# Side-chain variants of a minibinder against the ascorbate-specific PTS system EIIA component

The binder covered a mixed surface on the ascorbate-specific PTS system EIIA component. A helical face rich in leucine, isoleucine and methionine ran toward a pair of histidines, which were flanked by an aromatic patch and an acidic loop.

Target sequence: MLTYFWEQELIHYPDKEPVSWQEAIQESCLILLQKHIIDQSYVDEIIQCVETFGPYIIIAPEVAMPHSSEESAGVFGTAISFTKFKQAVTFAGDQEAKTATLFFTLAAQNPAEHLENIQQLMDLLMTDGVIADLLETNTPMDFKEVMEKYQL

Starting binder, 67 residues: SKELEREVEKLLLEADVVVHDLKQFVAGGSEEDRRKHRDVIGELIAEIRRLSDDPEVKRRIEEILNQ

Predicted structure:
């Protein structure tokens, strides 16, 4: 799966720290916006969903998976993007330290592709050592080194 | 075994995400979308139960289904 991110150029290392989790979600969607896989309405839906339901997108320690409805009008392709912030992003309104540094943004045109994206991401997350090594990356070249180490 | 425990943890995490999506996003969608999610959830839960008799895993399944 790391080869997918590399070959499809779906890797983003923002230079600026987001000032809020809303800005972090916006930034985690940047690559998909630039590739016209999604539009801003999808990003706005994700932010609204997190405001409504809480930070459901945090699925594991340090890992967020921004997504919303599978029938969003703002999704034009199926992809997963990778974004790593320099600092962990804190989600507002939670006394517990709900934070994430790695953001895997999901976009899918239909339920079958969405469910496949989830399955593939879970395989990656459960690969021993991969998340710990990704948390230490700061550039696409660092990402490539992790990709080569695991041959993923 | 560690490989078995890792597989069970993966399936639990996947089920948690799919159940949340069904309840929050797909409930107002098409019946086909809801059915697809329910089928995947059923398959995931059946596989977890086949792989593990651990009472902690059983409790986590209940938490996932009741969220």
């Amino acid at each position: 799966m790391l080869t997918y991110f590399w070959e499809q150029e779906l890797i983003h290392y923002p230079d600026k720290e987001p000032v809020s989790w809303q800005e972090a979600i916006q930034e985690s969607c940047l690559i998909l916006l630039q590739k016209h896989i999604i539009d801003q309405s999808y990003v706005d839906e994700i932010i609204q969903c997190v405001e409504t339901f809480g930070p459901y997108i945090i699925i594991a320690p340090e890992v967020a998976m921004p997504h919303s409805s599978e029938e969003s009008a703002g999704v034009f392709g199926t992809a997963i993007s990778f974004t790593k912030f320099k600092q962990a992003v804190t989600f507002a309104g939670d006394q517990e330290a709900k934070t994430a540094t790695l953001f895997f943004t999901l976009a899918a045109q239909n339920p079958a592709e969405h469910l496949e994206n989830i399955q593939q991401l879970m395989d990656l997350l459960m690969t021993d050592g991969v998340i710990a090594d990704l948390l230490e990356t700061n550039t696409p070249m660092d990402f490539k080194e992790v990709m080569e180490k695991y041959q993923l | 075994s560690k490989e078995l425990e890792r597989e069970v943890e993966k399936l639990l995490l996947e089920a948690d995400v799919v159940v949340h999506d069904l309840k929050q996003f797909v409930a107002g969608g098409s019946e086909e979308d809801r059915r697809k999610h329910r089928d995947v959830i059923g398959e995931l839960i059946a596989e977890i139960r086949r792989l593990s008799d651990d009472p902690e895993v059983k409790r986590r399944i209940e938490e996932i289904l009741n969220q």

The binder's first helix lay across this surface, from target M126 to target F53 and Y56, while its second helix sat near target E70, E71, P111 and L115. All structures and binding outcomes here were computed, and none was measured. Each candidate was made from the best design so far, called the reference, and compared with it.

## V40→M

V40, on the binder's second helix, only grazed target L115. Methionine there was predicted to leave the stability of the complex essentially unchanged, so valine stayed. M40 reached target L115 and Q119, but binder L13 lost its contact with target M126, which may have offset any gain.

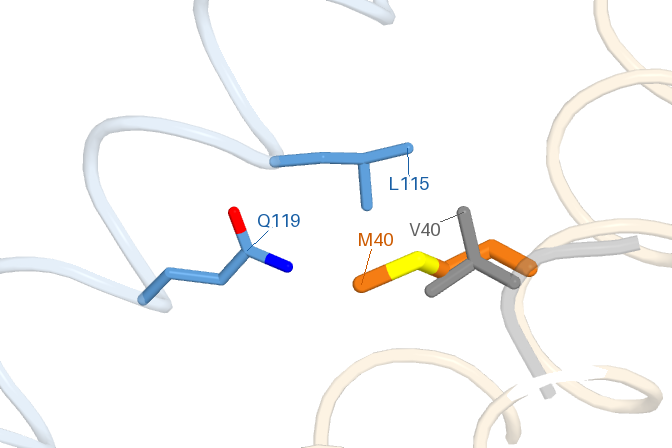
V40→M beside target L115 and Q119, with the old side chain in gray, the new one in orange and target residues in blue. The close-ups each come from a single predicted structure, whose polar contacts are dashed; the discussion ignores those that don't recur across predictions.

## K36→R

Binder K36, a turn away, also just brushed target L115. Next to the reference, the arginine variant was modelled to bind about equally well, and it was not kept. R36 lay against target A112 and L115, but extra contact along this edge apparently counted for little.

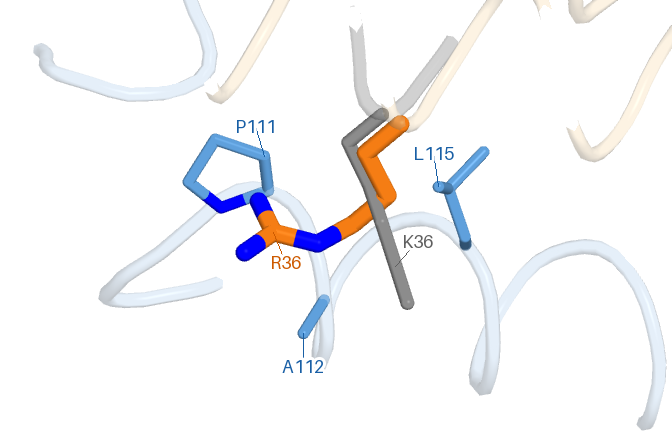
K36→R with target P111, A112 and L115.

## V17→F

V17, in the middle of the binder's first helix, rested on target M65 and I118. Placed in the reference, phenylalanine shifted predicted binding unfavorably. The candidate could not be positioned reliably on the target, perhaps because a ring is too bulky for the space that valine occupied.

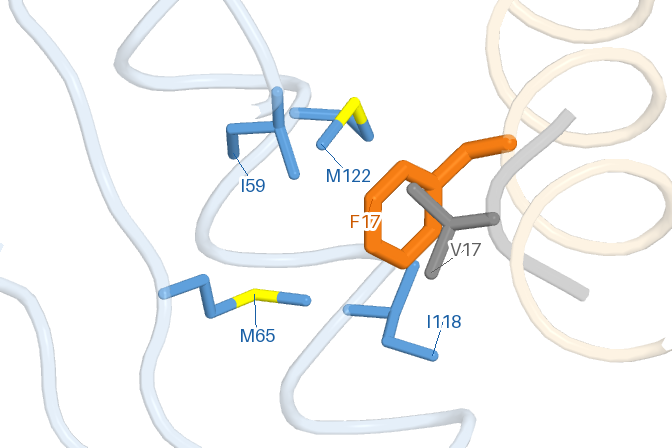
V17→F among target I59, M65, I118 and M122.

## E14→M

On the same helix, E14 leaned against target Q119 and M122. The methionine variant performed on par with the reference in the calculations and was set aside. M14 touched the same residues, suggesting that the glutamate's charge mattered little.

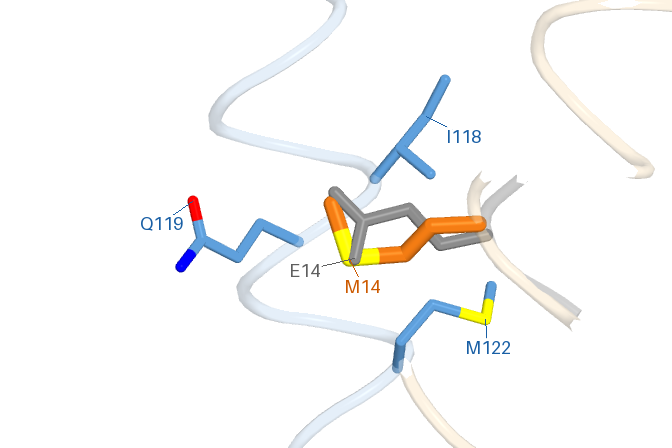
E14→M near target I118, Q119 and M122.

## H20→F

H20, on the binder's first helix, met the aromatic patch through target Y56. Carrying phenylalanine instead, the binder was greatly improved in predicted binding, and this candidate became the reference. F20 kept target Y56 and added F53. A nonpolar ring probably suited these aromatic neighbors better than an imidazole, which costs more to remove from water.

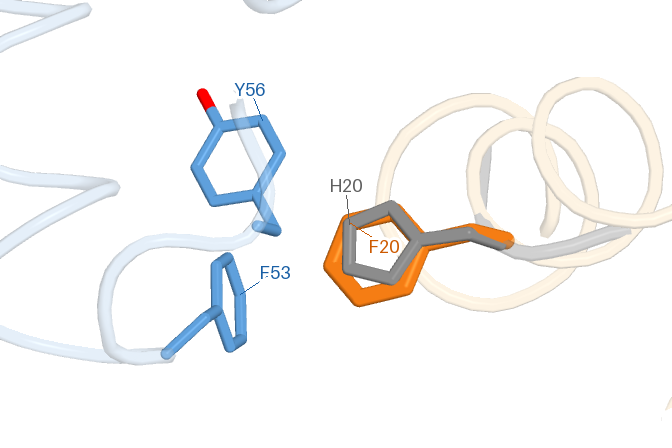
H20→F with target F53 and Y56.

## R6→Y

Near the start of the binder's first helix, R6 made only glancing contact with target M126 and D128 in this reference. Tyrosine was computed to destabilize the complex. Binder Y6 did lie against target D128 and hydrogen-bond to it, but a positive charge may have been more useful beside that aspartate.

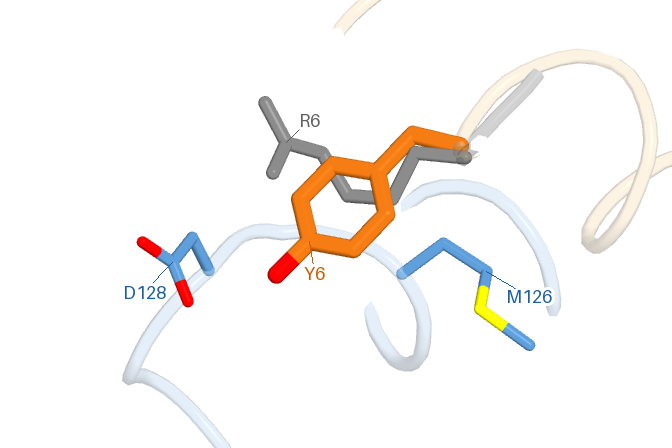
R6→Y beside target M126 and D128.

## G29→A

G29, in the loop between the binder's first two helices, had no consistent contact with the target. The alanine variant was expected to bind worse than the reference. A29 scarcely reached target E71. Farther off, binder R6 gained a hydrogen bond to the backbone of target M126, while binder E9 and L13 came away from target M126 and M122, respectively. The loop may have needed glycine's conformational freedom.

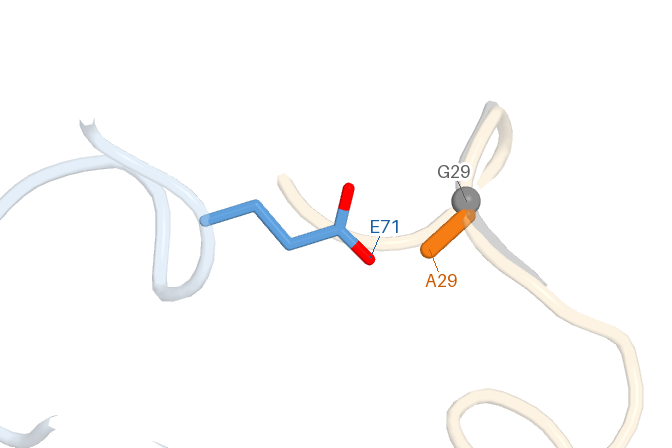
G29→A near target E71.

## E9→F

E9, on the binder's first helix, lay against target M126. Introducing phenylalanine moved modelled binding in an unfavorable direction. F9 found no lasting partner on the target, so the mutation probably left a hydrophobic ring exposed at the rim of the interface.

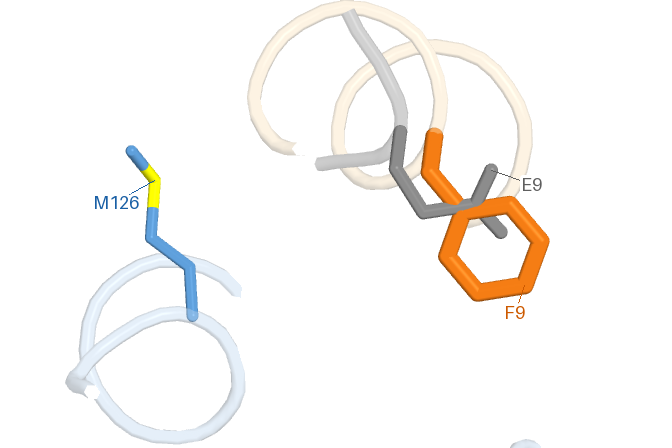
E9→F near target M126.

## H37→F

On the binder's second helix, H37 hydrogen-bonded to target E70 and touched P111 and L115. The phenylalanine variant was predicted to perform about as well as the reference, which stayed in place. F37 gave up the hydrogen bond and sat against target P111, H114 and L115, while binder D21 gained packing against target H67. The added contacts seem to have roughly repaid the lost bond.

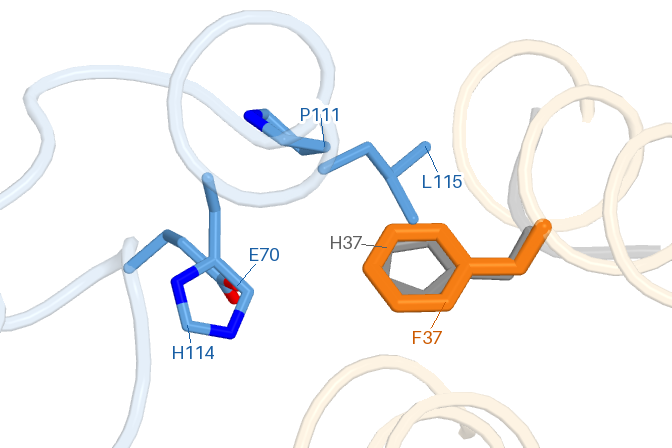
H37→F among target E70, P111, H114 and L115.

## V18→Y

V18, on the binder's first helix, nestled against target L115 and I118. With tyrosine there, the binder was severely impaired in computed binding. Y18 retained both contacts, added target H114 and hydrogen-bonded to the backbone of target P111. However, binder V17, F25 and H37 lost target I59, F53 and L115, respectively, as though the large ring had wedged the surfaces apart.

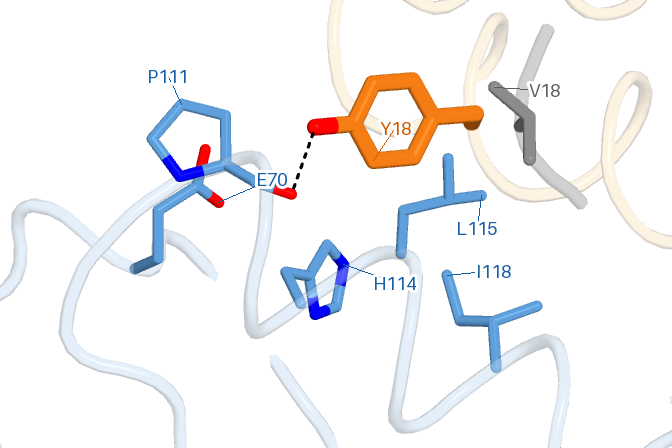
V18→Y with target E70, P111, H114, L115 and I118.

## D21→G

From the binder's first helix, D21 hydrogen-bonded to both target H67 and H114, although it lay close to the like charge of target E70. Glycine was predicted to destabilize the complex strongly, and no reliable bound arrangement emerged. Losing the bridge between the histidines is the likely cause, though glycine may also have weakened the helix.

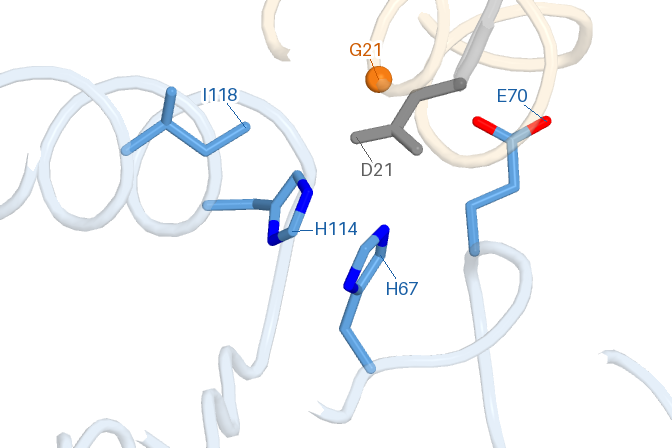
D21→G with target H67, E70, H114 and I118.

## F20→A

Binder F20 spanned target F53 and Y56. Compared with the reference, the alanine variant was modelled to bind far worse. A20 made no persistent contact, and binder V17 lost target M65. Binder Q24 picked up target Y56, binder S30 hydrogen-bonded to target E71, and binder D21 was no longer near target E70, but these changes evidently could not replace the ring.

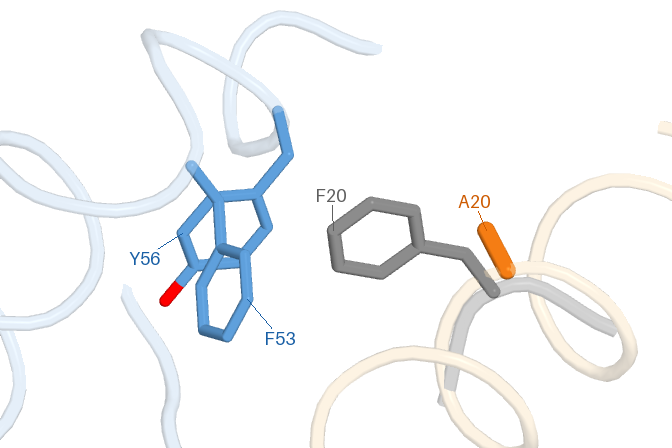
F20→A beside target F53 and Y56.

## F20→L

Leucine offered an aliphatic replacement for the same ring against target F53 and Y56. In the reference, it shifted predicted binding sharply for the worse, and the binder's placement became uncertain. Taken with histidine and alanine, this suggests that the position needed a side chain both aromatic and nonpolar.

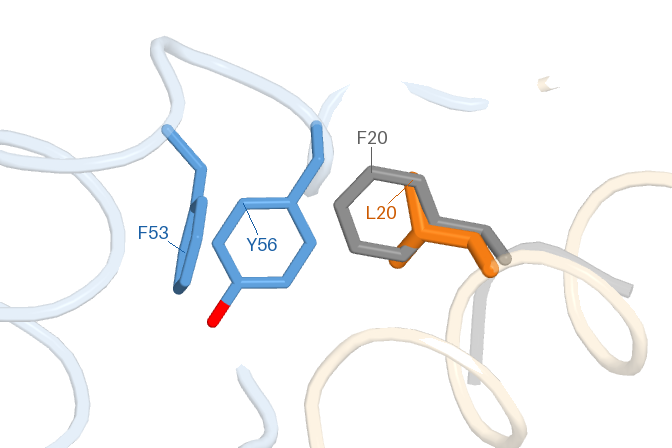
F20→L beside target F53 and Y56.

## F25→T

F25, near the end of the binder's first helix, contacted target C49, F53, Y56, H67, S68 and S69. The threonine variant performed far worse than the reference in the predictions. Of those partners, T25 kept only Y56, probably being too short and polar to fill the site. Elsewhere, binder S30 gained hydrogen bonds to target E71, binder H37 lost target L115, and binder D33 replaced D21 as the like charge near target E70.

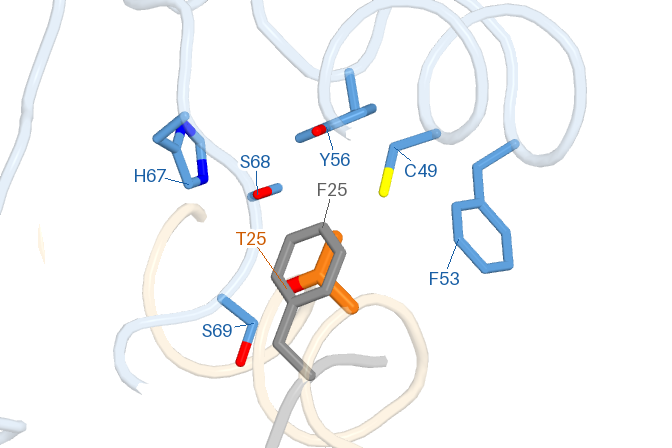
F25→T among target C49, F53, Y56, H67, S68 and S69.

## D33→T

D33, early in the binder's second helix, touched target P111 and held its negative charge close to target E71. Carrying threonine, the binder was improved in predicted binding, and the candidate became the reference, with F20 retained. T33 sat against target E70, E71 and P111 and hydrogen-bonded to E71, as did binder S30 through both backbone and side chain. Binder D21 was no longer close to target E70, though binder V17 lost target I59. Exchanging a repelled carboxylate for a neutral hydroxyl probably let the binder settle against the acidic loop.

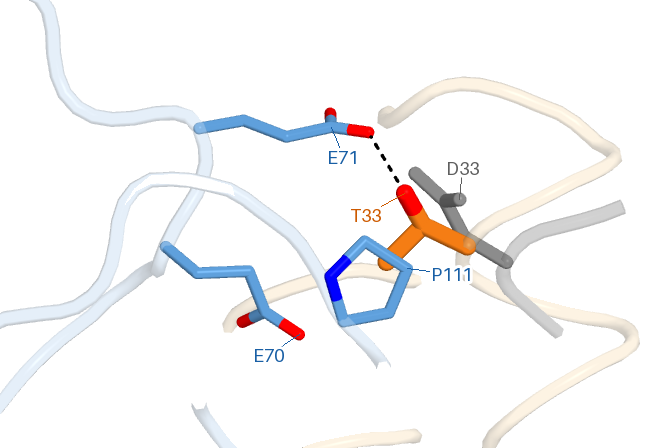
D33→T with target E70, E71 and P111.

## F25→I

In the new reference, binder F25 lay against target C49, F53, Y56, S68 and S69. Isoleucine was computed to stabilize the complex, and this candidate took over as the reference. I25 kept all of those partners. Binder V26 reached target S69, binder V17 exchanged target M65 for I59, and binder H37 lost its hydrogen bond to target E70. Isoleucine may have supplied the nonpolar bulk that threonine lacked while fitting more easily than a ring, though the contacts alone do not settle this.

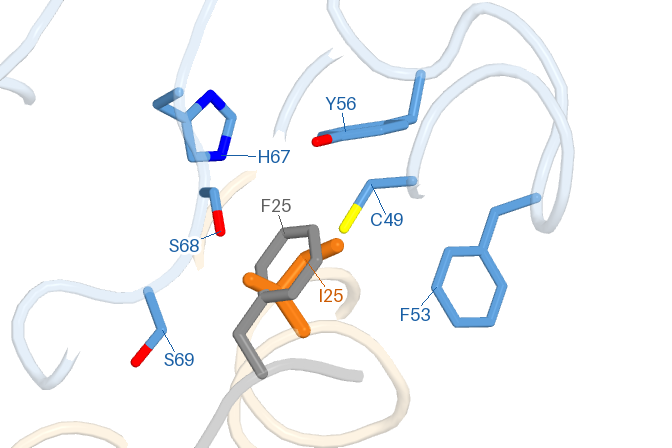
F25→I among target C49, F53, Y56, H67, S68 and S69.

## S30→T

S30, in the binder's loop, held target E71 through backbone and side-chain hydrogen bonds. The threonine variant was expected to bind about as well as the reference, so serine remained. T30 preserved both bonds and added packing against target E71, while binder T33 lost contact with target E70. Either hydroxyl side chain appeared to serve.

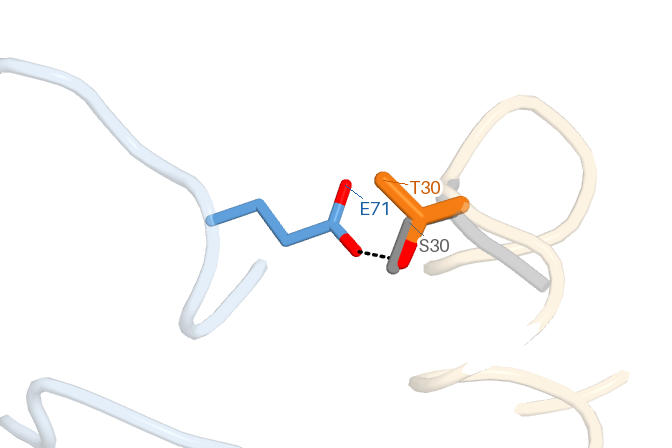
S30→T beside target E71.

## H20→F + F25→I + D33→T

The best design of the series combined these three mutations and was predicted to bind far better than the starting binder, with a confidently modelled interface.

Final sequence: SKELEREVEKLLLEADVVVFDLKQIVAGGSEETRRKHRDVIGELIAEIRRLSDDPEVKRRIEEILNQ

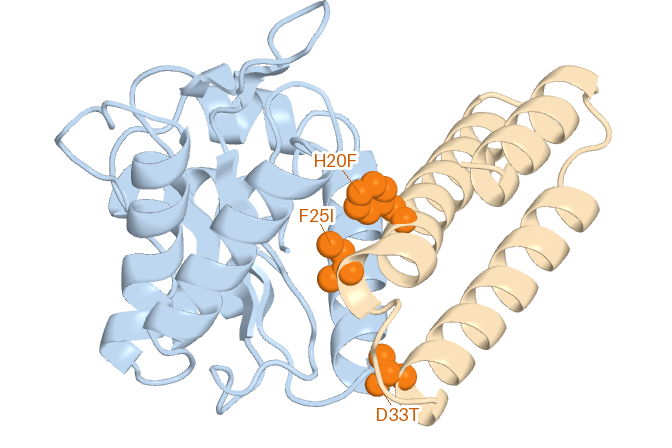
The whole final complex, with the target in pale blue, the binder in pale orange and the side chains of H20→F + F25→I + D33→T as orange spheres.

## What this target wants from a binder

The predictions favored an interface carried by the binder's first helix. At its center were a nonpolar aromatic ring at position 20 against target F53 and Y56, an aspartate at 21 bridging target H67 and H114, and a substantial hydrophobic side chain at 25, where isoleucine was the best of those tried. Compact valines at binder positions 17 and 18 suited the surface around target L115 and I118. Facing target E70 and E71, the preference was for a neutral hydrogen-bond donor at binder position 33, with either serine or threonine at 30 and glycine at 29.

The predictions disfavored large rings at binder positions 17 and 18, aromatic replacements for the charged residues at 6 and 9, and a negative charge at 33. Removing the ring at 20, the carboxylate at 21 or the hydrophobic bulk at 25 was especially costly. Binder positions 14, 36, 37 and 40 tolerated the mutations tried without benefiting, so added contact alone was a poor guide to predicted binding.